Interviewer: What is the target?

Designer: A protein from Pseudomonadota that contains a phosphoadenosine phosphosulphate reductase domain. The sequence used may cover just one domain of it.

Interviewer: The target sequence is: MSAVSLSEAQLNDINGELRNSHPDDIIRWALSLQKKTIVTTNFGPFEAAILNMVAQQAPDMPVVCVDHGYNTDATYQFAQSITERLKLKVDYFTPKVTAKRRAVAMGGIPSIDDEAAHDAFTQEVKLEPFSRAMNTYQPEVWLTAIRKEQTPFRDSLDIVTVDPKTQVIKVAPLFYWTELDLEEYMYTNDLPNEEDYYDPTKVLKNRECGLHIGK

The starting design, a 69-residue minibinder, is: MSANSSLASLLLAFLMDEFADVDIDDEDYAIMKEYVDIVFNGDEPSPELRRAFNKLMARLWEEQQERRQ

The two are predicted to dock like this:
């Protein structure tokens, strides 16, 4: 077993060294493994940072996105813009029943009070497309933009972790970065952010009409 | 869930990544982890846990949509 995977001691040593490294060097380390590698993104705030770092070092790396079909206009507009700018190789994994079809056939997103419908919704729009993406790519290394500030503290989380069952090496190059670090990186590299695509008139319309998502 | 059971172990990481721009506290994480651990072993969650997980997913979804406007 240890001949095929990283030991706990090796992981501790690697993470100890990588914590002092720039995310570009962490990505370079991940690429040095010469394993099948993907990056996943939801095209949310600050995602341009990891995508730029990947595009500069491995322009042919698949960028995998589970596109459930219910992202905001801003998210979809940002996704298109950053894909074109960075020449990303994006592969979208969508539900088998599209959002438009669900709206017509099922009344859209089910009420939380309809437990059976809501359970099916979660499985159909998020879990199944993710499983299909992982079966398609069968990655050995999985890059994400997750940061420590965004998750509850856990002893098993760090820049590099290994999934015990699949042996997938998960690498979070930005794990110890703050929002300020991200803002500085994106400003220095003149990168757009997903929030640049928000429509202020939609906020005003929602408030003026009393139409609020979740209010 | 009919997802490939050999990949179910990555589900927690996926959910944390999907909702990374929304605040997830320790109780939320515990619900996600318990649900995923049961599904990872190929078992069915109790009705109570399934309800808690689905309510959590709906809440995180709505919070994410609100933040991305």
């Amino acid at each position: 077993m240890s001949a095929v995977s990283l030991s706990e001691a090796q992981l501790n040593d690697i993470n100890g060294e990588l914590r002092n490294s720039h995310p570009d060097d962490i990505i370079r380390w991940a690429l040095s493994l010469q394993k099948k590698t993907i990056v996943t993104t939801n095209f949310g705030p600050f995602e341009a940072a990891i995508l730029n770092m990947v595009a500069q070092q491995a322009p042919d790396m698949p960028v995998v996105c589970v596109d459930h079909g219910y992202n905001t206009d801003a998210t979809y507009q940002f996704a298109q813009s950053i894909t074109e700018r960075l020449k990303l190789k994006v592969d979208y994994f969508t539900p088998k029943v599209t959002a438009k079809r669900r709206a017509v056939a099922m009344g859209g997103i089910p009420s939380i009070d309809d437990e059976a419908a809501h359970d099916a919704f979660t499985q159909e729009v998020k879990l199944e497309p993710f499983s299909r993406a992982m079966n398609t790519y069968q990655p050995e290394v999985w890059l994400t933009a997750i940061r420590k500030e965004q998750t509850p503290f856990r002893d098993s989380l760090d820049i590099v972790t290994v999934d015990p069952k699949t042996q997938v090496i998960k690498v979070a190059p930005l794990f110890y970065w703050t929002e300020l670090d991200l803002e500085e990186y994106m400003y220095t590299n003149d990168l757009p952010n997903e929030e640049d695509y928000y429509d202020p008139t939609k906020v005003l319309k929602n408030r003026e009409c009393g139409l609020h998502i979740g209010k | 869930m009919s997802a490939n059971s050999s990949l179910a172990s990555l589900l927690l990481a996926f959910l944390m990544d999907e909702f990374a721009d929304v605040d997830i506290d320790d109780e939320d994480y515990a619900i996600m982890k318990e649900y995923v651990d049961i599904v990872f072993n190929g078992d069915e969650p109790s009705p109570e846990l399934r309800r808690a997980f689905n309510k959590l997913m709906a809440r995180l979804w709505e919070e994410q949509q609100e933040r991305r406007q």

Where does it sit?

Designer: Its first helix lies along a largely hydrophobic patch that includes target V66, F130 and W142. Its third helix follows the target helix carrying E115, D119 and T122, and ends near Y198. All the structures and binding effects here are computed, not measured.

Interviewer: Take S6E in the binder's first helix, where serine only grazes target K165 and T166. Does that mature affinity?

Designer: No, predicted affinity stays flat. Glutamate grazes the same pair and forms no steady salt bridge with the lysine, so its charge probably has little to work with. Serine stays.

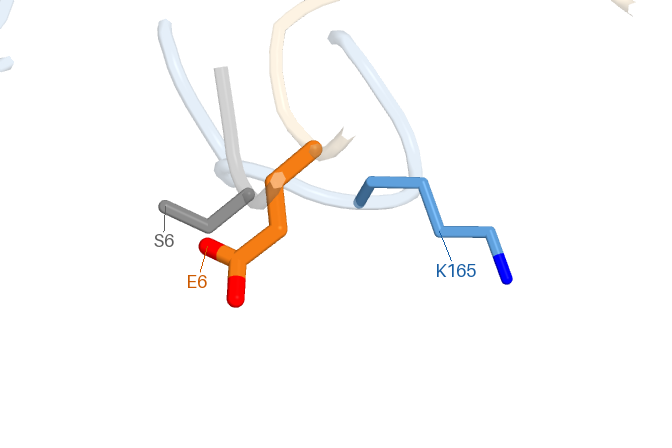
S6E beside target K165, with the old side chain gray, the new one orange and target residues blue. The close-ups each come from a single predicted structure, whose polar contacts are dashed; some don't hold up in repeat predictions, and the text doesn't count them.

Interviewer: Binder F14, in the same helix, rests against target V66, K126 and F130. I claim F14K makes a better binder. Do you agree?

Designer: I disagree; it is predicted to bind worse. Lysine reaches target V66, F130 and W142 and hydrogen-bonds to N42, while binder E18 loses its backbone hydrogen bond with N42. A thin, charged chain is probably a poor substitute for a ring in such greasy surroundings.

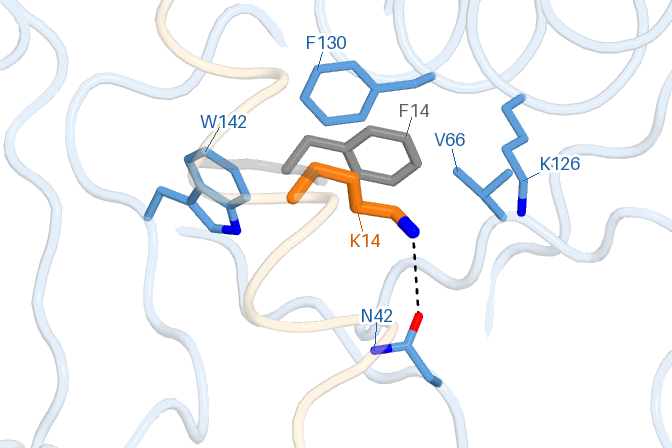
F14K among target N42, V66, K126, F130 and W142.

Interviewer: Binder I24 sits in a loop, against target P152. How does I24L rank against the working design?

Designer: Level with it, by prediction. Leucine only brushes P152, which suggests that a snug fit at this position matters little. We keep isoleucine.

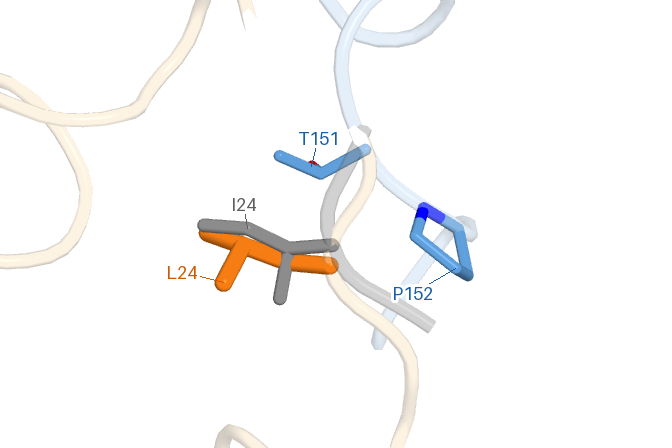
I24L near target T151 and P152.

Interviewer: Back to the binder ring that meets target V66, K126 and F130. How do you rate F14D?

Designer: Most likely harmful to predicted binding. Aspartate forms a salt bridge with target K126 and touches F130 and W142, but no longer reaches V66. The ion pair apparently cannot pay for losing the ring and burying a charge. Phenylalanine remains.

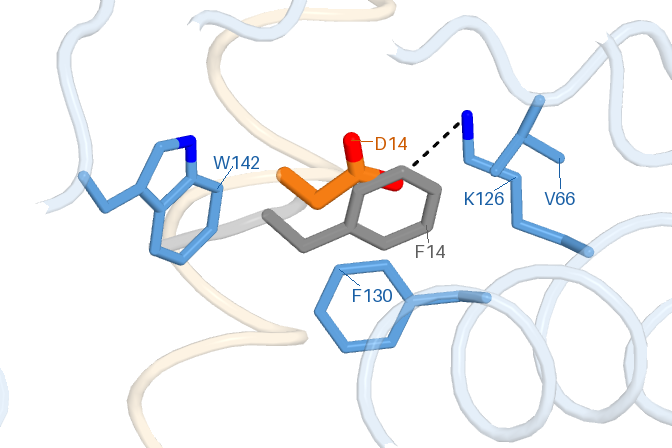
F14D with target V66, K126, F130 and W142.

Interviewer: In the binder's third helix, M57 leans on target T122. Is M57L beneficial, detrimental or neutral?

Designer: Neutral, as modelled. Leucine only skims target T122 and K126, and binder E18 loses its salt bridge to K126. Neither contact seems decisive, and methionine stays.

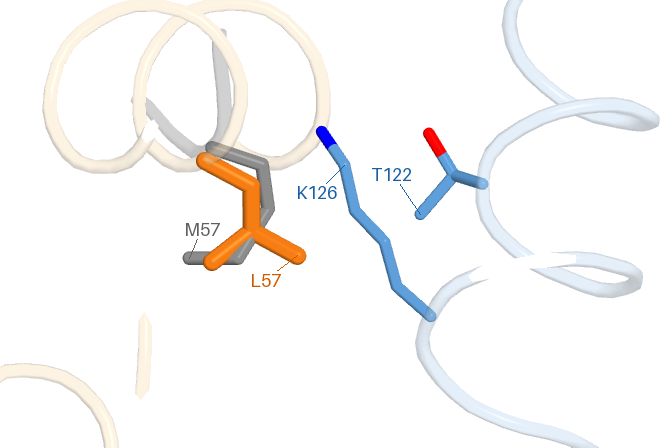
M57L beside target T122 and K126.

Interviewer: Now M1V and Y29I together. Binder M1 has no steady target contact, and Y29, in the second helix, lies against target P152. Does the pair mature affinity?

Designer: Yes, predicted affinity improves, and this variant becomes the working design. V1 also has no steady contact, and I29 still lies against P152. A compact hydrophobic group could suit the proline, but the contacts don't explain the gain, and neither mutation can be credited alone.

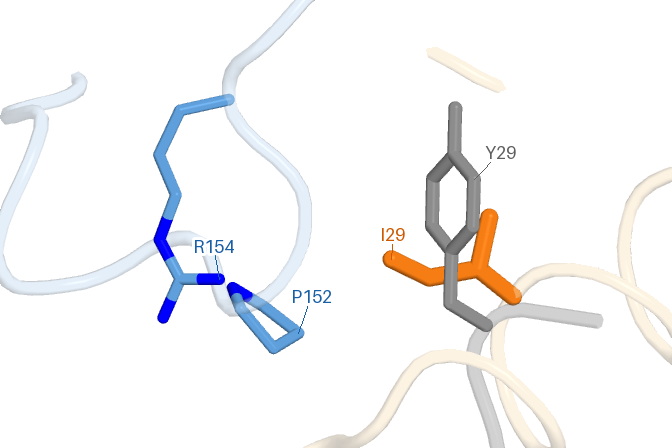
Y29I near target P152 and R154.

Interviewer: The binder's last residue, Q69, lightly brushes target T72, Y198 and N206. Suppose I say Q69Y binds better.

Designer: I disagree; the prediction is weaker binding. Tyrosine finds no steady partner, so the variant is dropped. A bulky ring may be ill suited to this end of the chain, though such faint contacts explain little.

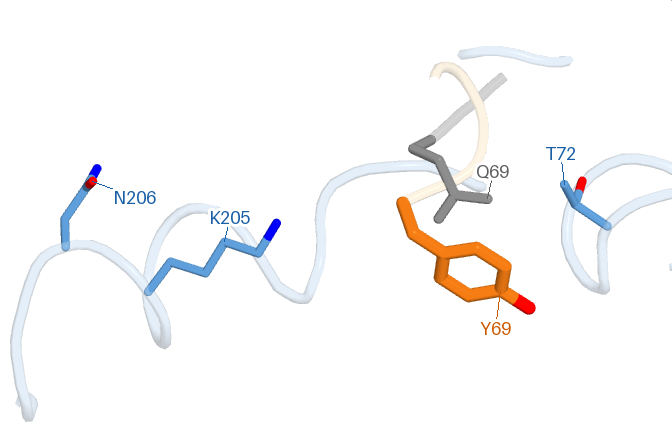
Q69Y near target T72, K205 and N206.

Interviewer: Next door, binder R68 ends the third helix against target E194 and Y198. Where does R68E rank?

Designer: Below the working design in predicted binding. Glutamate keeps Y198 but loses E194, and binder Q65 loses its hydrogen bond to the backbone of target Y70. Placing a negative charge near an acidic residue is a plausible cause, so arginine stays.

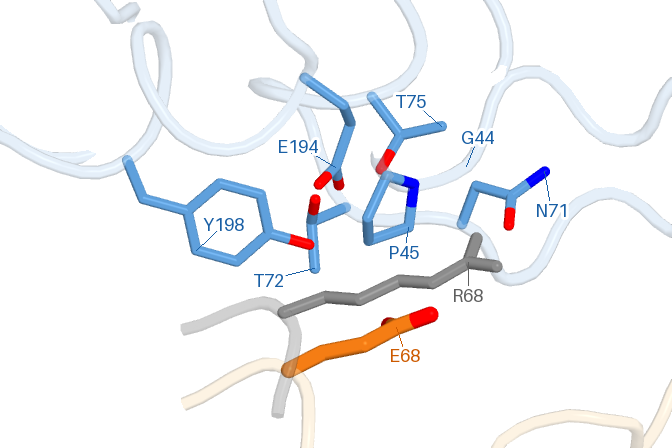
R68E with target T75, E194 and Y198 among the surrounding residues.

Interviewer: How do you rate F14M, again replacing the ring against target V66, K126 and F130?

Designer: Most likely very harmful: predicted binding is far worse. Methionine touches target F130 and W142 but gives up V66 and K126. Being hydrophobic seems insufficient here, perhaps because a flexible chain cannot fill the space as a broad, rigid ring does.

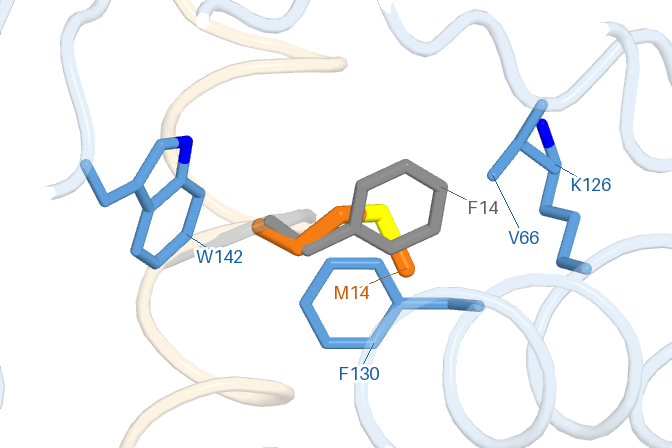
F14M among target V66, K126, F130 and W142.

Interviewer: And F14W, starting from the same phenylalanine and the same contacts? Choose a label.

Designer: Beneficial, by prediction, and it joins the working design. Tryptophan keeps target V66, K126 and F130 and adds W142. Lysine, aspartate and methionine all reach W142 too, so the likely advantage is a large aromatic face that spans the whole pocket at once.

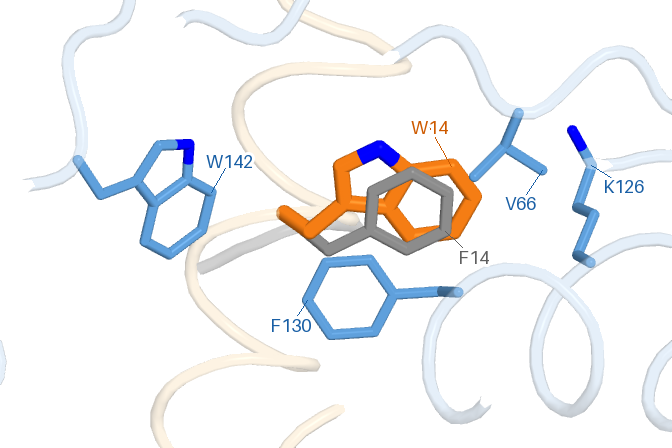
F14W among target V66, K126, F130 and W142.

Interviewer: Consider L10E with W14I. Binder L10 nestles among target F130, W142, D163, T166 and V168, while W14 meets V66, K126, F130 and W142. Is that affinity-maturing?

Designer: No, it severely erodes predicted affinity, and we discard it. The binder can no longer be placed reliably, so there are no new contacts to read. A charge beside hydrophobic residues and target D163 could hurt, as could losing the ring, but this variant cannot separate the two.

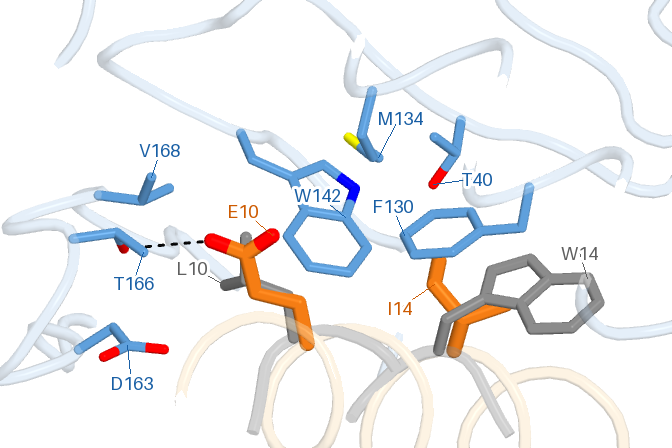
L10E and W14I with target F130, W142, D163, T166 and V168 among their neighbors.

Interviewer: In the current working design, binder S6 grazes target D163, K165 and T166. I claim S6E binds better in this setting.

Designer: I disagree; it is predicted to be about equal. Glutamate makes the same glancing contacts, again suggesting a position on the fringe of the interface. Serine is retained.

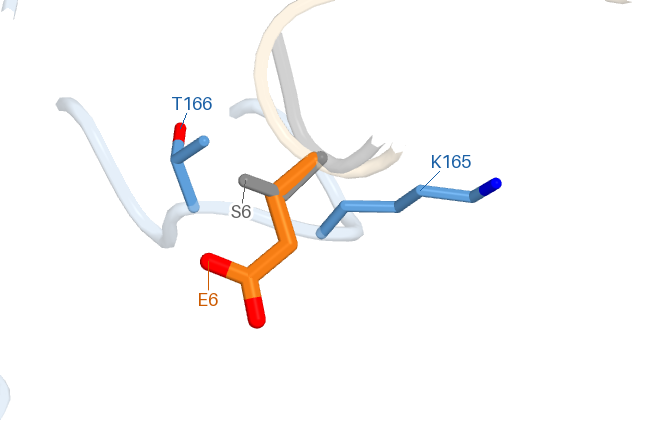
S6E beside target K165 and T166.

Interviewer: Binder Q69 now makes light contact with target T72, Y198 and K202. How does Q69R rank?

Designer: Level with the working design, as computed. Arginine just skims Y198. This end seems to tolerate a flexible polar side chain better than tyrosine, without gaining from it, so glutamine stays.

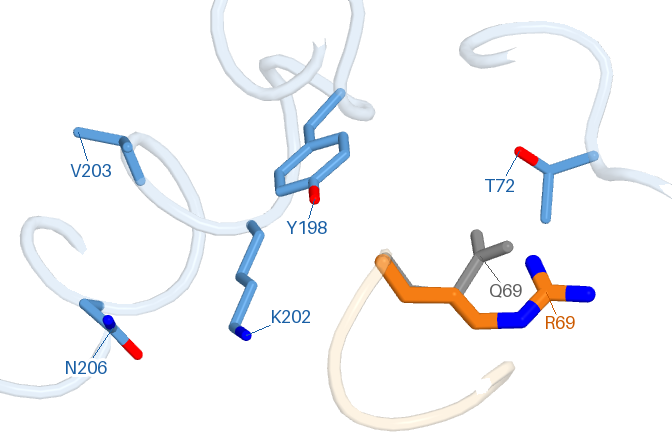
Q69R near target T72, Y198 and K202.

Interviewer: Binder L11, in the first helix, presses against target L127 and F130. Rate L11A.

Designer: Most likely beneficial to predicted binding, so it is carried forward. Alanine keeps F130 and gives up L127, which binder Y35 and F40 now touch. The smaller side chain may leave room for the second helix to settle against the target.

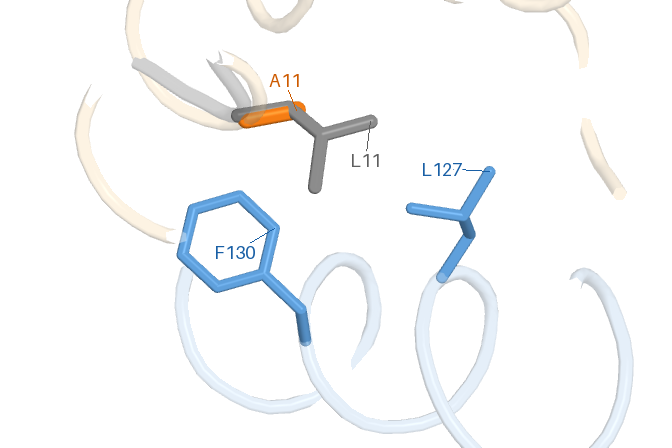
L11A beside target L127 and F130.

Interviewer: Binder A13, also in the first helix, touches target W142. Which label fits A13D?

Designer: Neutral, in the predictions. Aspartate keeps W142 and adds a salt bridge to target R154. The cost of stripping water from the charges may cancel that gain. Alanine stays.

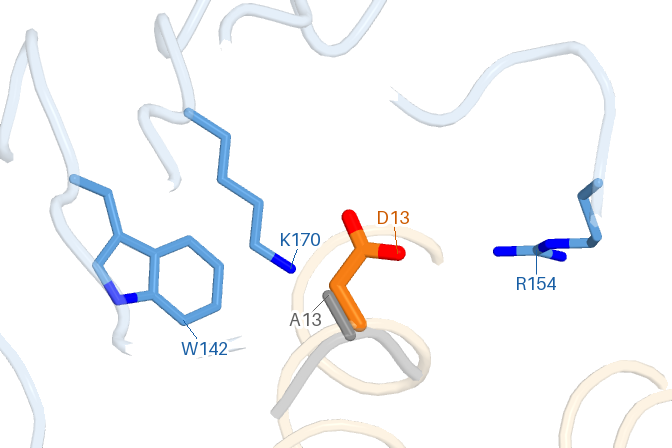
A13D with target W142, R154 and K170.

Interviewer: Which design comes out best overall?

Designer: The one carrying M1V, L11A, F14W and Y29I. It is predicted to bind far better than the starting design, with a confidently modelled interface.

Its sequence is: VSANSSLASLALAWLMDEFADVDIDDEDIAIMKEYVDIVFNGDEPSPELRRAFNKLMARLWEEQQERRQ

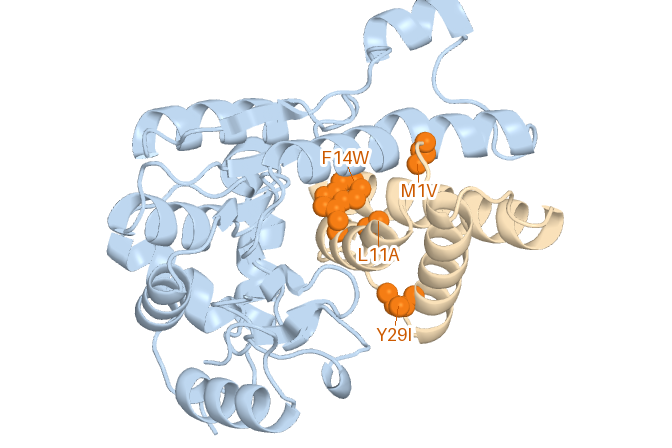
The final complex, with the target pale blue, the binder pale orange and side chains that differ from the start shown as orange spheres.

Interviewer: So what does this target want from a binder?

Designer: The predictions favor a hydrophobic first helix over target F130 and W142. Binder position 14 does best with a large aromatic, tryptophan ahead of phenylalanine. Leucine at 10 sits in the same patch, though it is never changed alone. Position 11 favors alanine over leucine, with binder Y35 and F40 covering target L127. Binder I29 meets target P152 and F153 in the final model, but its benefit cannot be separated from that of V1.

Around that core, the predictions favor keeping arginine at binder 68, which in the final model touches target Y198 and hydrogen-bonds to T75. Binder E18, R50 and R51 form modelled salt bridges with target K126, D119 and E115, respectively, though none is mutated. The substitutions tried at binder 6, 13, 24 and 57 make little predicted difference. The choices to avoid are charged or non-aromatic side chains at 14, glutamate at 68, tyrosine at 69, and L10E combined with W14I.